The binder covered an exposed β-strand edge and the neighbouring helices and loops of its target, a carbohydrate porin from the Enterobacter cloacae complex, of which the sequence used may represent one domain. All structures and binding effects described here were computed, and none was measured.

Target sequence: DCPTEEALIRSKLAGLAGVAGLEFNLMQRTLTVRHELPSLSPVEQALKAIGMQAVRMDQASAEQTTWIARPK

Starting binder sequence: SSNSPGVAKIVLGAKTMVALAKGNLKKMTPKEILTTTSNLVGAMGKPSEKVDDKAEDVQDKAEAKIAAGDDDNKDVVKAFRKLLKLADKELAAS

The two are predicted to dock like this:
């Protein structure tokens, strides 16, 4: 009885202070996290806690951090 | 130094895509279904022949609706729902 990745992600990230919103986008294969955090370490740690690999991506053009989330 | 407040993006896995698509499939246009089908197959990596065949069926139906300019998505949604069931079952087995 494992929860879905979506349910795990929502549960873990919704509990973090400083997370203002979550938007899943099937067309882009992305979850966008709106936040007021001074550091993204809590988000990275939350993703690792549910068994995902979080790898920071270059922010060359959009002031965005992109991770690759993979099932174990 | 710390990151500015803003936006972070996370790449979705196939299981999450199936779950999200199931919850939204009635609202999806043929173009959205076409794109999501391609992305799902890519995220699965090496899906079975059964999933590949159904994905092709969905793509064919979606492309036909796009070419015709037809807003009726009922047949495409029906085929897409079957694809999602197949993918979900295969992902659960792995």
């Amino acid at each position: 009885d494992c929860p879905t990745e979506e349910a795990l992600i929502r549960s873990k990230l919704a509990g973090l202070a400083g997370v203002a919103g979550l938007e899943f986008n099937l067309m882009q294969r992305t979850l966008t996290v709106r936040h007021e955090l001074p550091s993204l370490s809590p988000v990275e740690q939350a993703l690792k806690a549910i068994g995902m690999q979080a790898v920071r991506m270059d922010q060359a053009s959009a002031e965005q951090t992109t991770w690759i989330a993979r099932p174990k | 130094s710390s990151n500015s407040p803003g936006v972070a993006k996370i790449v979705l896995g196939a299981k999450t895509m199936v779950a999200l698509a199931k919850g939204n499939l009635k609202k999806m246009t043929p173009k959205e279904i076409l794109t999501t089908t391609s992305n799902l197959v890519g995220a699965m990596g090496k899906p079975s022949e059964k999933v590949d065949d159904k994905a092709e069926d969905v793509q064919d139906k979606a492309e036909a609706k796009i070419a015709a300019g037809d807003d009726d998505n009922k047949d495409v949604v029906k085929a897409f729902r079957k694809l999602l069931k197949l993918a979900d079952k295969e992902l659960a087995a792995s």

In this 94-residue minibinder, G6, A8, I10 and L12 in the first strand formed backbone hydrogen bonds with target H35, V33, L31 and R29, respectively. Binder K9 and V11 paired with the target's C-terminal stretch, and the first two binder helices lay against target E5, E6, F24, L26 and M27. Each step applied script-chosen mutations to the template, the best design up to that point.

Step 1 introduced V7I/A8I into the binder's strand. V7 had grazed target T32, V33 and H35, among others, and A8 had packed against target L40 and W67. In this variant, the interaction with the target was predicted to be preserved, and the template stayed the same. I8 kept its backbone bond and touched target H35, L40 and V43, but it and I10 both lost target W67, suggesting an even exchange of contacts.

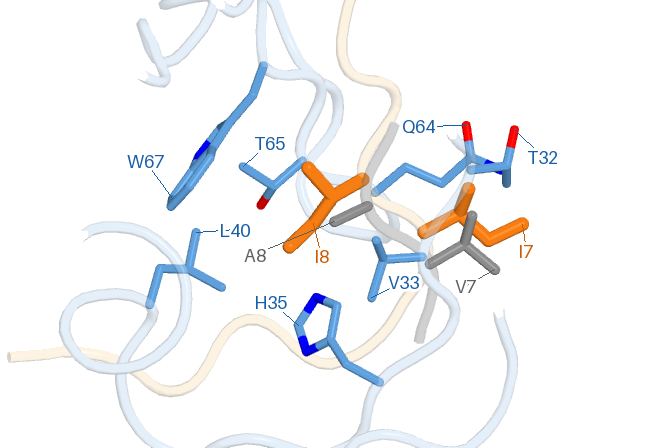
V7I/A8I near target V33, H35, L40 and W67, with old side chains in gray, new ones in orange and target residues in blue. The close-ups each come from a single predicted structure, whose polar contacts are dashed; the text goes by what most predictions agree on, which may be fewer bonds.

Step 2 tested L20F in the first helix, where the leucine rested on target E6, F24 and L26. With L20F, the binder's predicted affinity fell, and the mutation was discarded. No reliable bound arrangement emerged, so it could only be inferred that a rigid ring fitted this site less well than leucine.

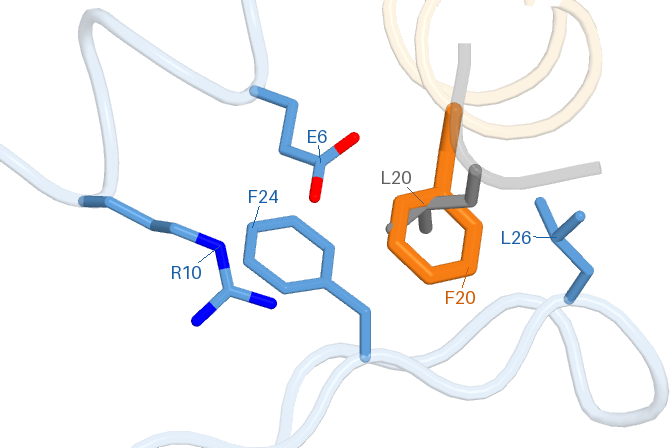
L20F beside target E6, F24 and L26.

Step 3 made T35V/T36W in the second helix. T35 had packed against target M27, while T36 had only brushed target L26 and M27. The variant's modelled hold on the target was weaker, and it was set aside. Its placement was uncertain, and the effects of the two mutations could not be separated.

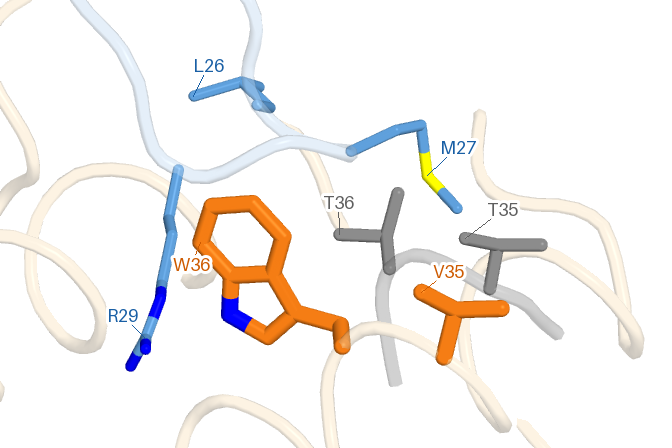
T35V/T36W near target L26, M27 and R29.

Step 4 combined I10A/M28F. I10 had contacted target L31, L47, W67 and A69, and the loop residue M28 had lain at the fringe of target L26. The pair was predicted to leave binding about as it was and was not retained. The binder shifted, A10 kept only its backbone bond, and K9 lost its pairing with target T65 and W67. New packing of F28 against target L26 may have offset these losses.

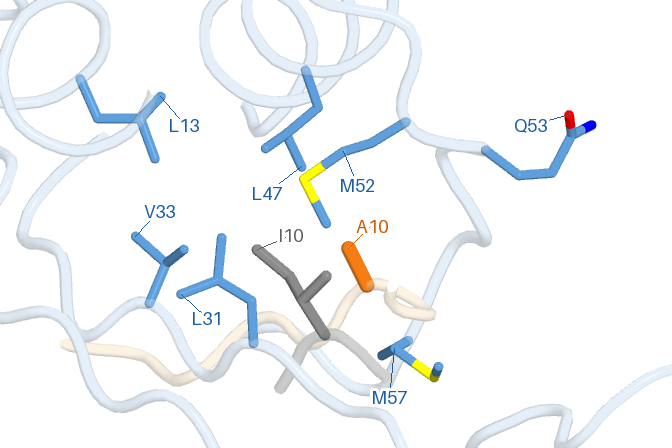
I10A near target L31, V33 and L47.

Step 5 introduced I10F/V11L. I10 again started against target L31, L47, W67 and A69, while V11 paired with target W67 and A69 and touched I68. The computed interaction was strengthened, and this variant became the template. The binder moved and its strand changed partners, with K9 and L11 now forming backbone bonds to target M57 and V55. F10 reached target V33, V43, E44, L47, A54 and R56. Burial of the ring and the new pairing probably both helped, although the step did not separate the two mutations.

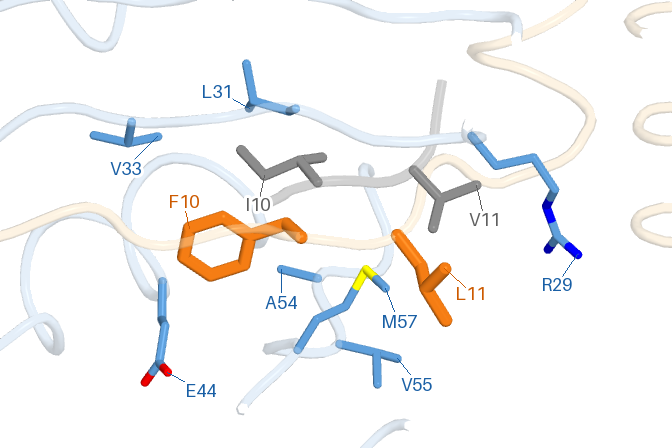
I10F/V11L among target L31, V33, E44, A54, V55 and M57.

Step 6 tested M17Q in the first helix, where the methionine lay against target L26 and R29. With glutamine there, predicted affinity held steady, and the template was kept. Q17 touched only target R29, which suggested that the contact with L26 was dispensable.

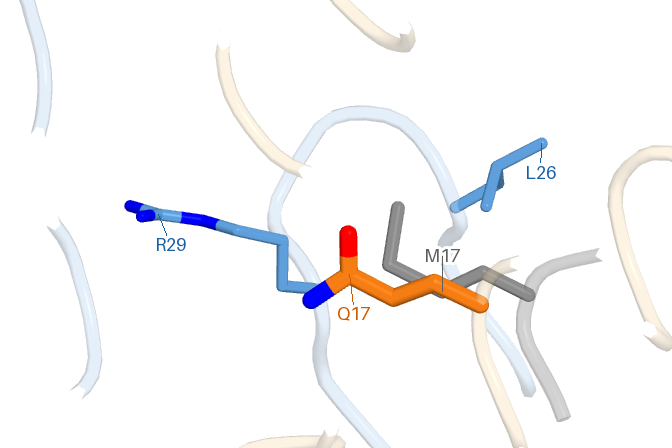
M17Q beside target L26 and R29.

Step 7 made T16F, replacing a first-helix threonine that packed against target E5. The binder's modelled hold on the target was much stronger, and T16F was carried forward. F16 settled among target I9, F24, L31, L47, M52 and A54, while F10 gave up target E44 and L47. The large gain probably came from filling a hydrophobic pocket that the small, polar threonine had not reached.

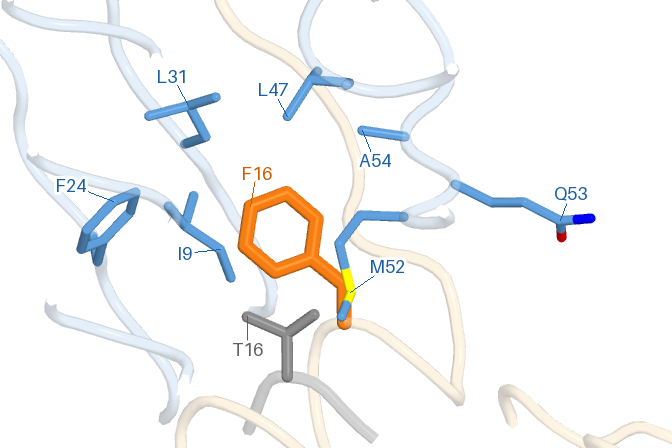
T16F with target I9, F24, L31, L47, M52 and A54.

Step 8 examined N39Q in the second helix. N39 had hydrogen-bonded to the backbone of target M27 and packed against target R29. N39Q was predicted to leave binding essentially unchanged and was not adopted. Glutamine made the same contacts, so the site apparently accepted either length of amide side chain.

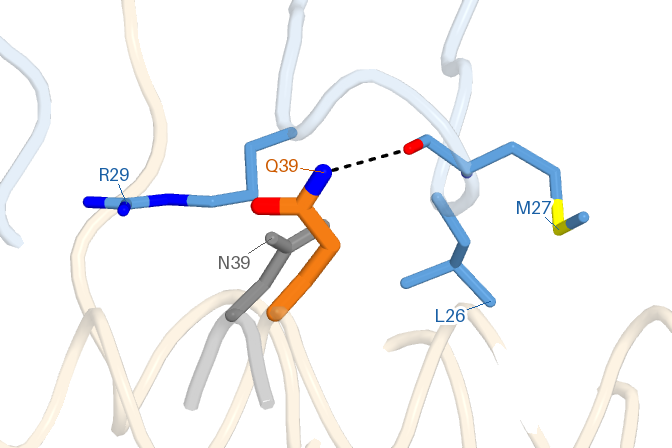
N39Q near target L26, M27 and R29.

Step 9 combined L12Y/K15M. The strand residue L12 had hydrogen-bonded to target R29 and packed against R29, T30 and L31, whereas K15 in the first helix had merely skimmed target G51 and M52. The predicted interaction was greatly weakened, and the variant was dropped. The binder could not be placed with confidence. Crowding by tyrosine at the strand junction was plausible, but K15M could also have contributed.

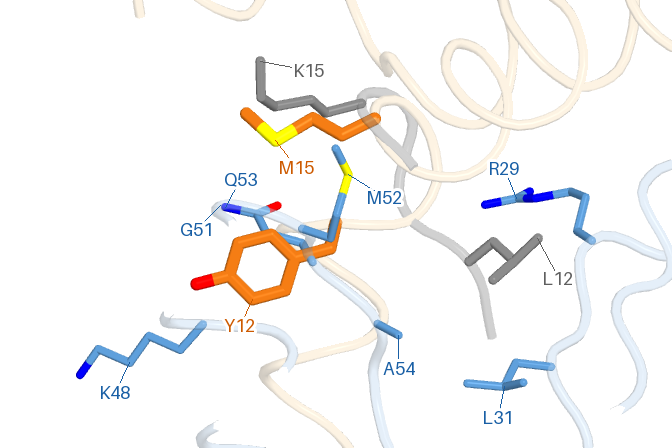
L12Y/K15M, laid onto the template's pose, near target R29, L31, G51 and M52.

Step 10 tested A21F, at a first-helix alanine that scarcely reached target L26. With A21F, computed affinity fell, and the template was unchanged. F21 did pack against target L26, but M17 lost that contact, and L12 and F16 both lost target L31. The added bulk at the rim seemed to cost packing nearer the centre.

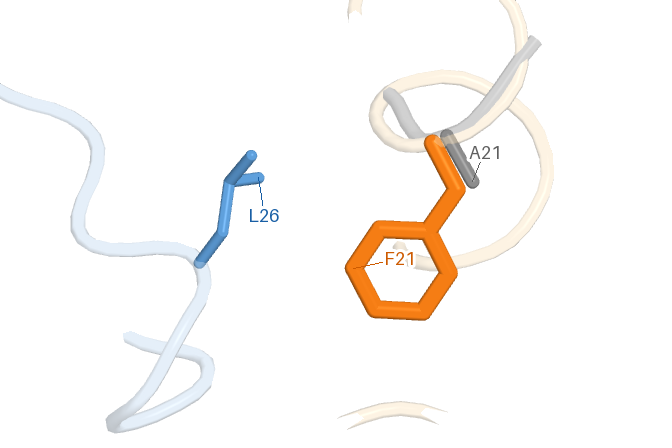
A21F beside target L26.

Step 11 introduced L12E/T36V, altering the leucine that lay against target R29, T30 and L31 and the threonine at the margin of target L26 and M27. The modelled hold on the target was far weaker, and the pair was rejected. No dependable complex was obtained. Placing a charge against hydrophobic target L31 may have been costly, though T36V was never tested alone.

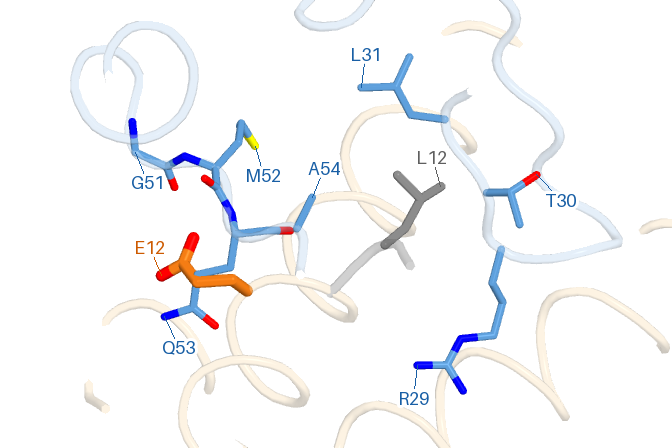
L12E, laid onto the template's pose, near target R29, T30 and L31.

Step 12 made F10I, restoring the starting residue where the ring contacted target L31, V33, L40, V43 and A54 to R56. F10I was predicted to weaken binding sharply and was not kept. The binder shifted, I10 touched target L31, L47 and W67, and F16 lost target L31 and L47. In this template, the ring at position 10 appeared to support a pose that also seated F16.

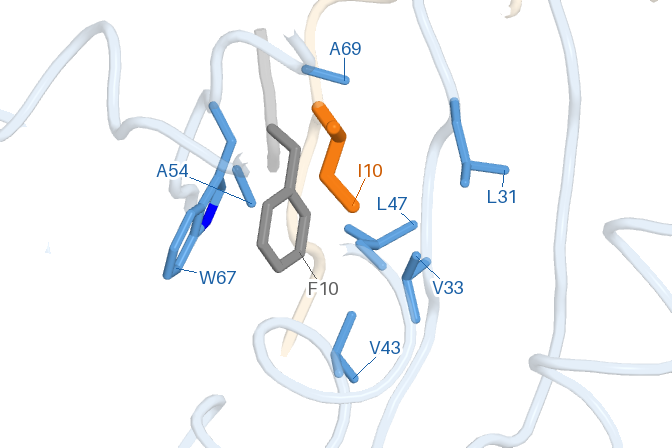
F10I among target L31, V33, V43, L47, A54 and W67.

Step 13 tested A19N in the first helix, where the alanine sat against target E5 and M52. The computed interaction was greatly weakened, so alanine was retained. N19 touched only target E5, F16 lost target L31 and L47, and F10 traded target L31 for E44 and L47. A larger, polar residue here probably disturbed the seating of both rings.

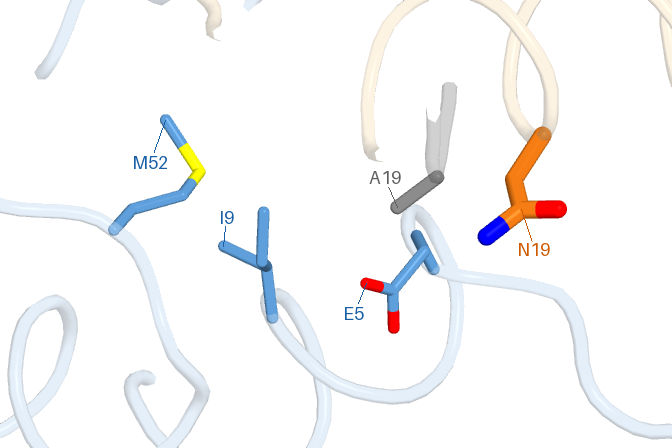
A19N near target E5, I9 and M52.

Step 14 made A8L, at a strand position that bonded to the backbone of target V33 and packed against target L40 and R56. With A8L, predicted affinity dropped steeply, and the mutation was discarded. L8 kept the same partners, while A19 lost target M52 and F10 gained target E44 and L47. These changes did not explain the drop, and isoleucine had been tolerated here alongside V7I in the earlier pose.

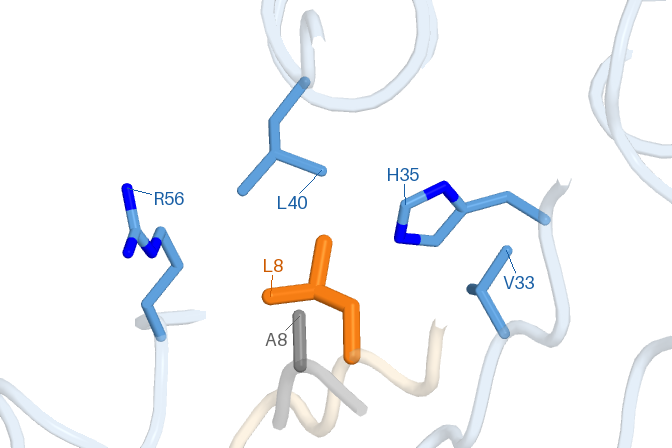
A8L near target V33, H35, L40 and R56.

Step 15 revisited M17Q, now in a template containing F16, with M17 still against target L26 and R29. The binder's modelled hold was stronger, and this variant became the template. Q17 again touched only target R29. A few contacts were lost elsewhere, including that of F16 with target L31, and binder D88 approached the like-charged target E5, so the contacts did not account for the gain. The contrast with step 6 suggested that the effect depended on the surrounding sequence.

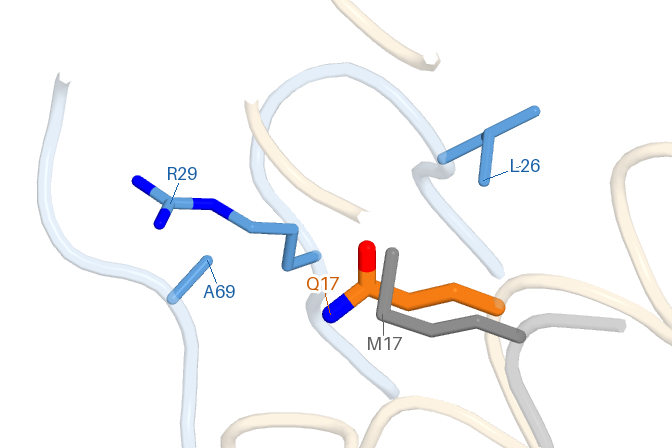
M17Q with target L26, R29 and A69.

Step 16 tested F10V, where the ring lay against target L31, V33, V43, E44 and A54 to R56. F10V was predicted to weaken binding greatly and was dropped. The binder moved, V10 touched target L47, W67 and A69, and K9 and L11 left target M57 and V55 to pair with the C-terminal stretch, much as at the start. Like isoleucine, valine seemed unable to sustain the pose adopted with phenylalanine.

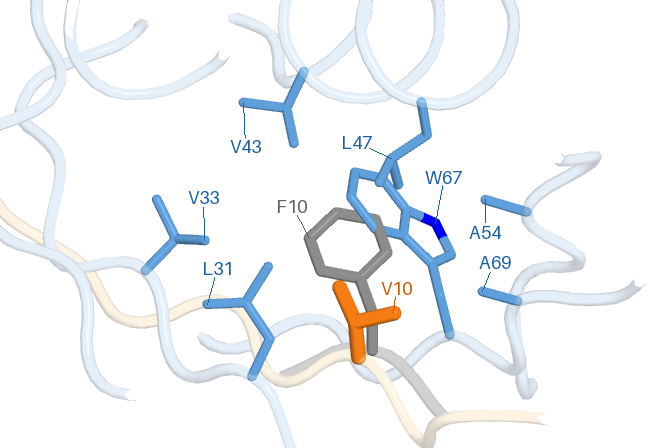
F10V among target L31, V33, L47, W67 and A69.

Step 17 made N24I, replacing a first-helix asparagine that hydrogen-bonded to target E6. The predicted interaction was weakened, and N24 was kept. I24 and Q17 packed against target L26, while M28 lost that contact. The new hydrophobic packing apparently did not repay the missing hydrogen bond.

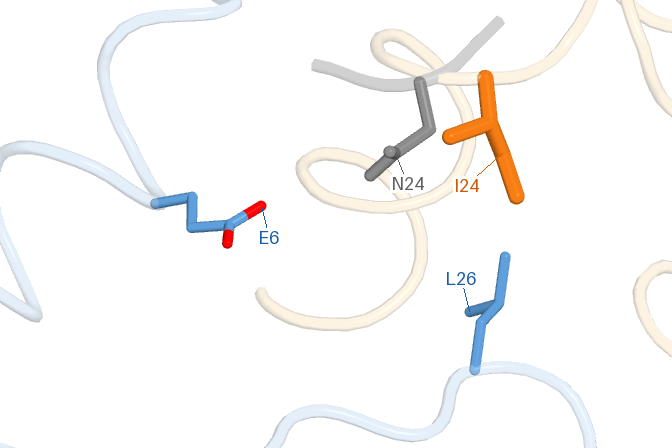
N24I beside target E6 and L26.

The best design overall was that of step 15, which carried I10F/V11L/T16F/M17Q. It had a confidently modelled interface and was predicted to bind far better than the starting design.

Final binder sequence: SSNSPGVAKFLLGAKFQVALAKGNLKKMTPKEILTTTSNLVGAMGKPSEKVDDKAEDVQDKAEAKIAAGDDDNKDVVKAFRKLLKLADKELAAS

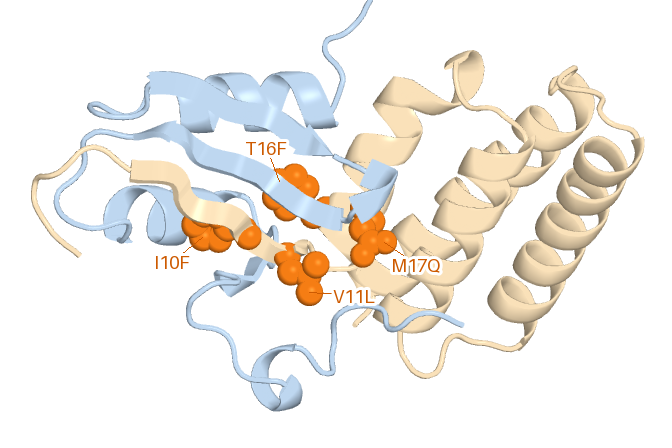
The final complex, with the target in pale blue, the binder in pale orange and side chains that differ from the start as orange spheres.

For this target, the predictions favored a binder strand paired on both sides, with positions 6, 8, 10 and 12 bonded to the target's R29 to H35 segment and positions 9 and 11 to target M57 and V55. Two aromatic side chains anchored the modelled interface: F10 against target L31, V33, V43 and A54, and F16 among target I9, F24, L47, M52 and A54. Around them, the predictions favored alanine at binder positions 8, 19 and 21, leucine at 20, and a hydrogen-bonding residue at 24 facing target E6. Glutamine at 17 helped only in the later template, and either amide served at 39. Leucine at 11 and 12 remained the best-supported choice, although both positions were varied only in combination. The changes to avoid were β-branched residues at 10 once F16 was present, leucine at 8, asparagine at 19, and bulkier or more hydrophobic residues at 20, 21 and 24 around target L26.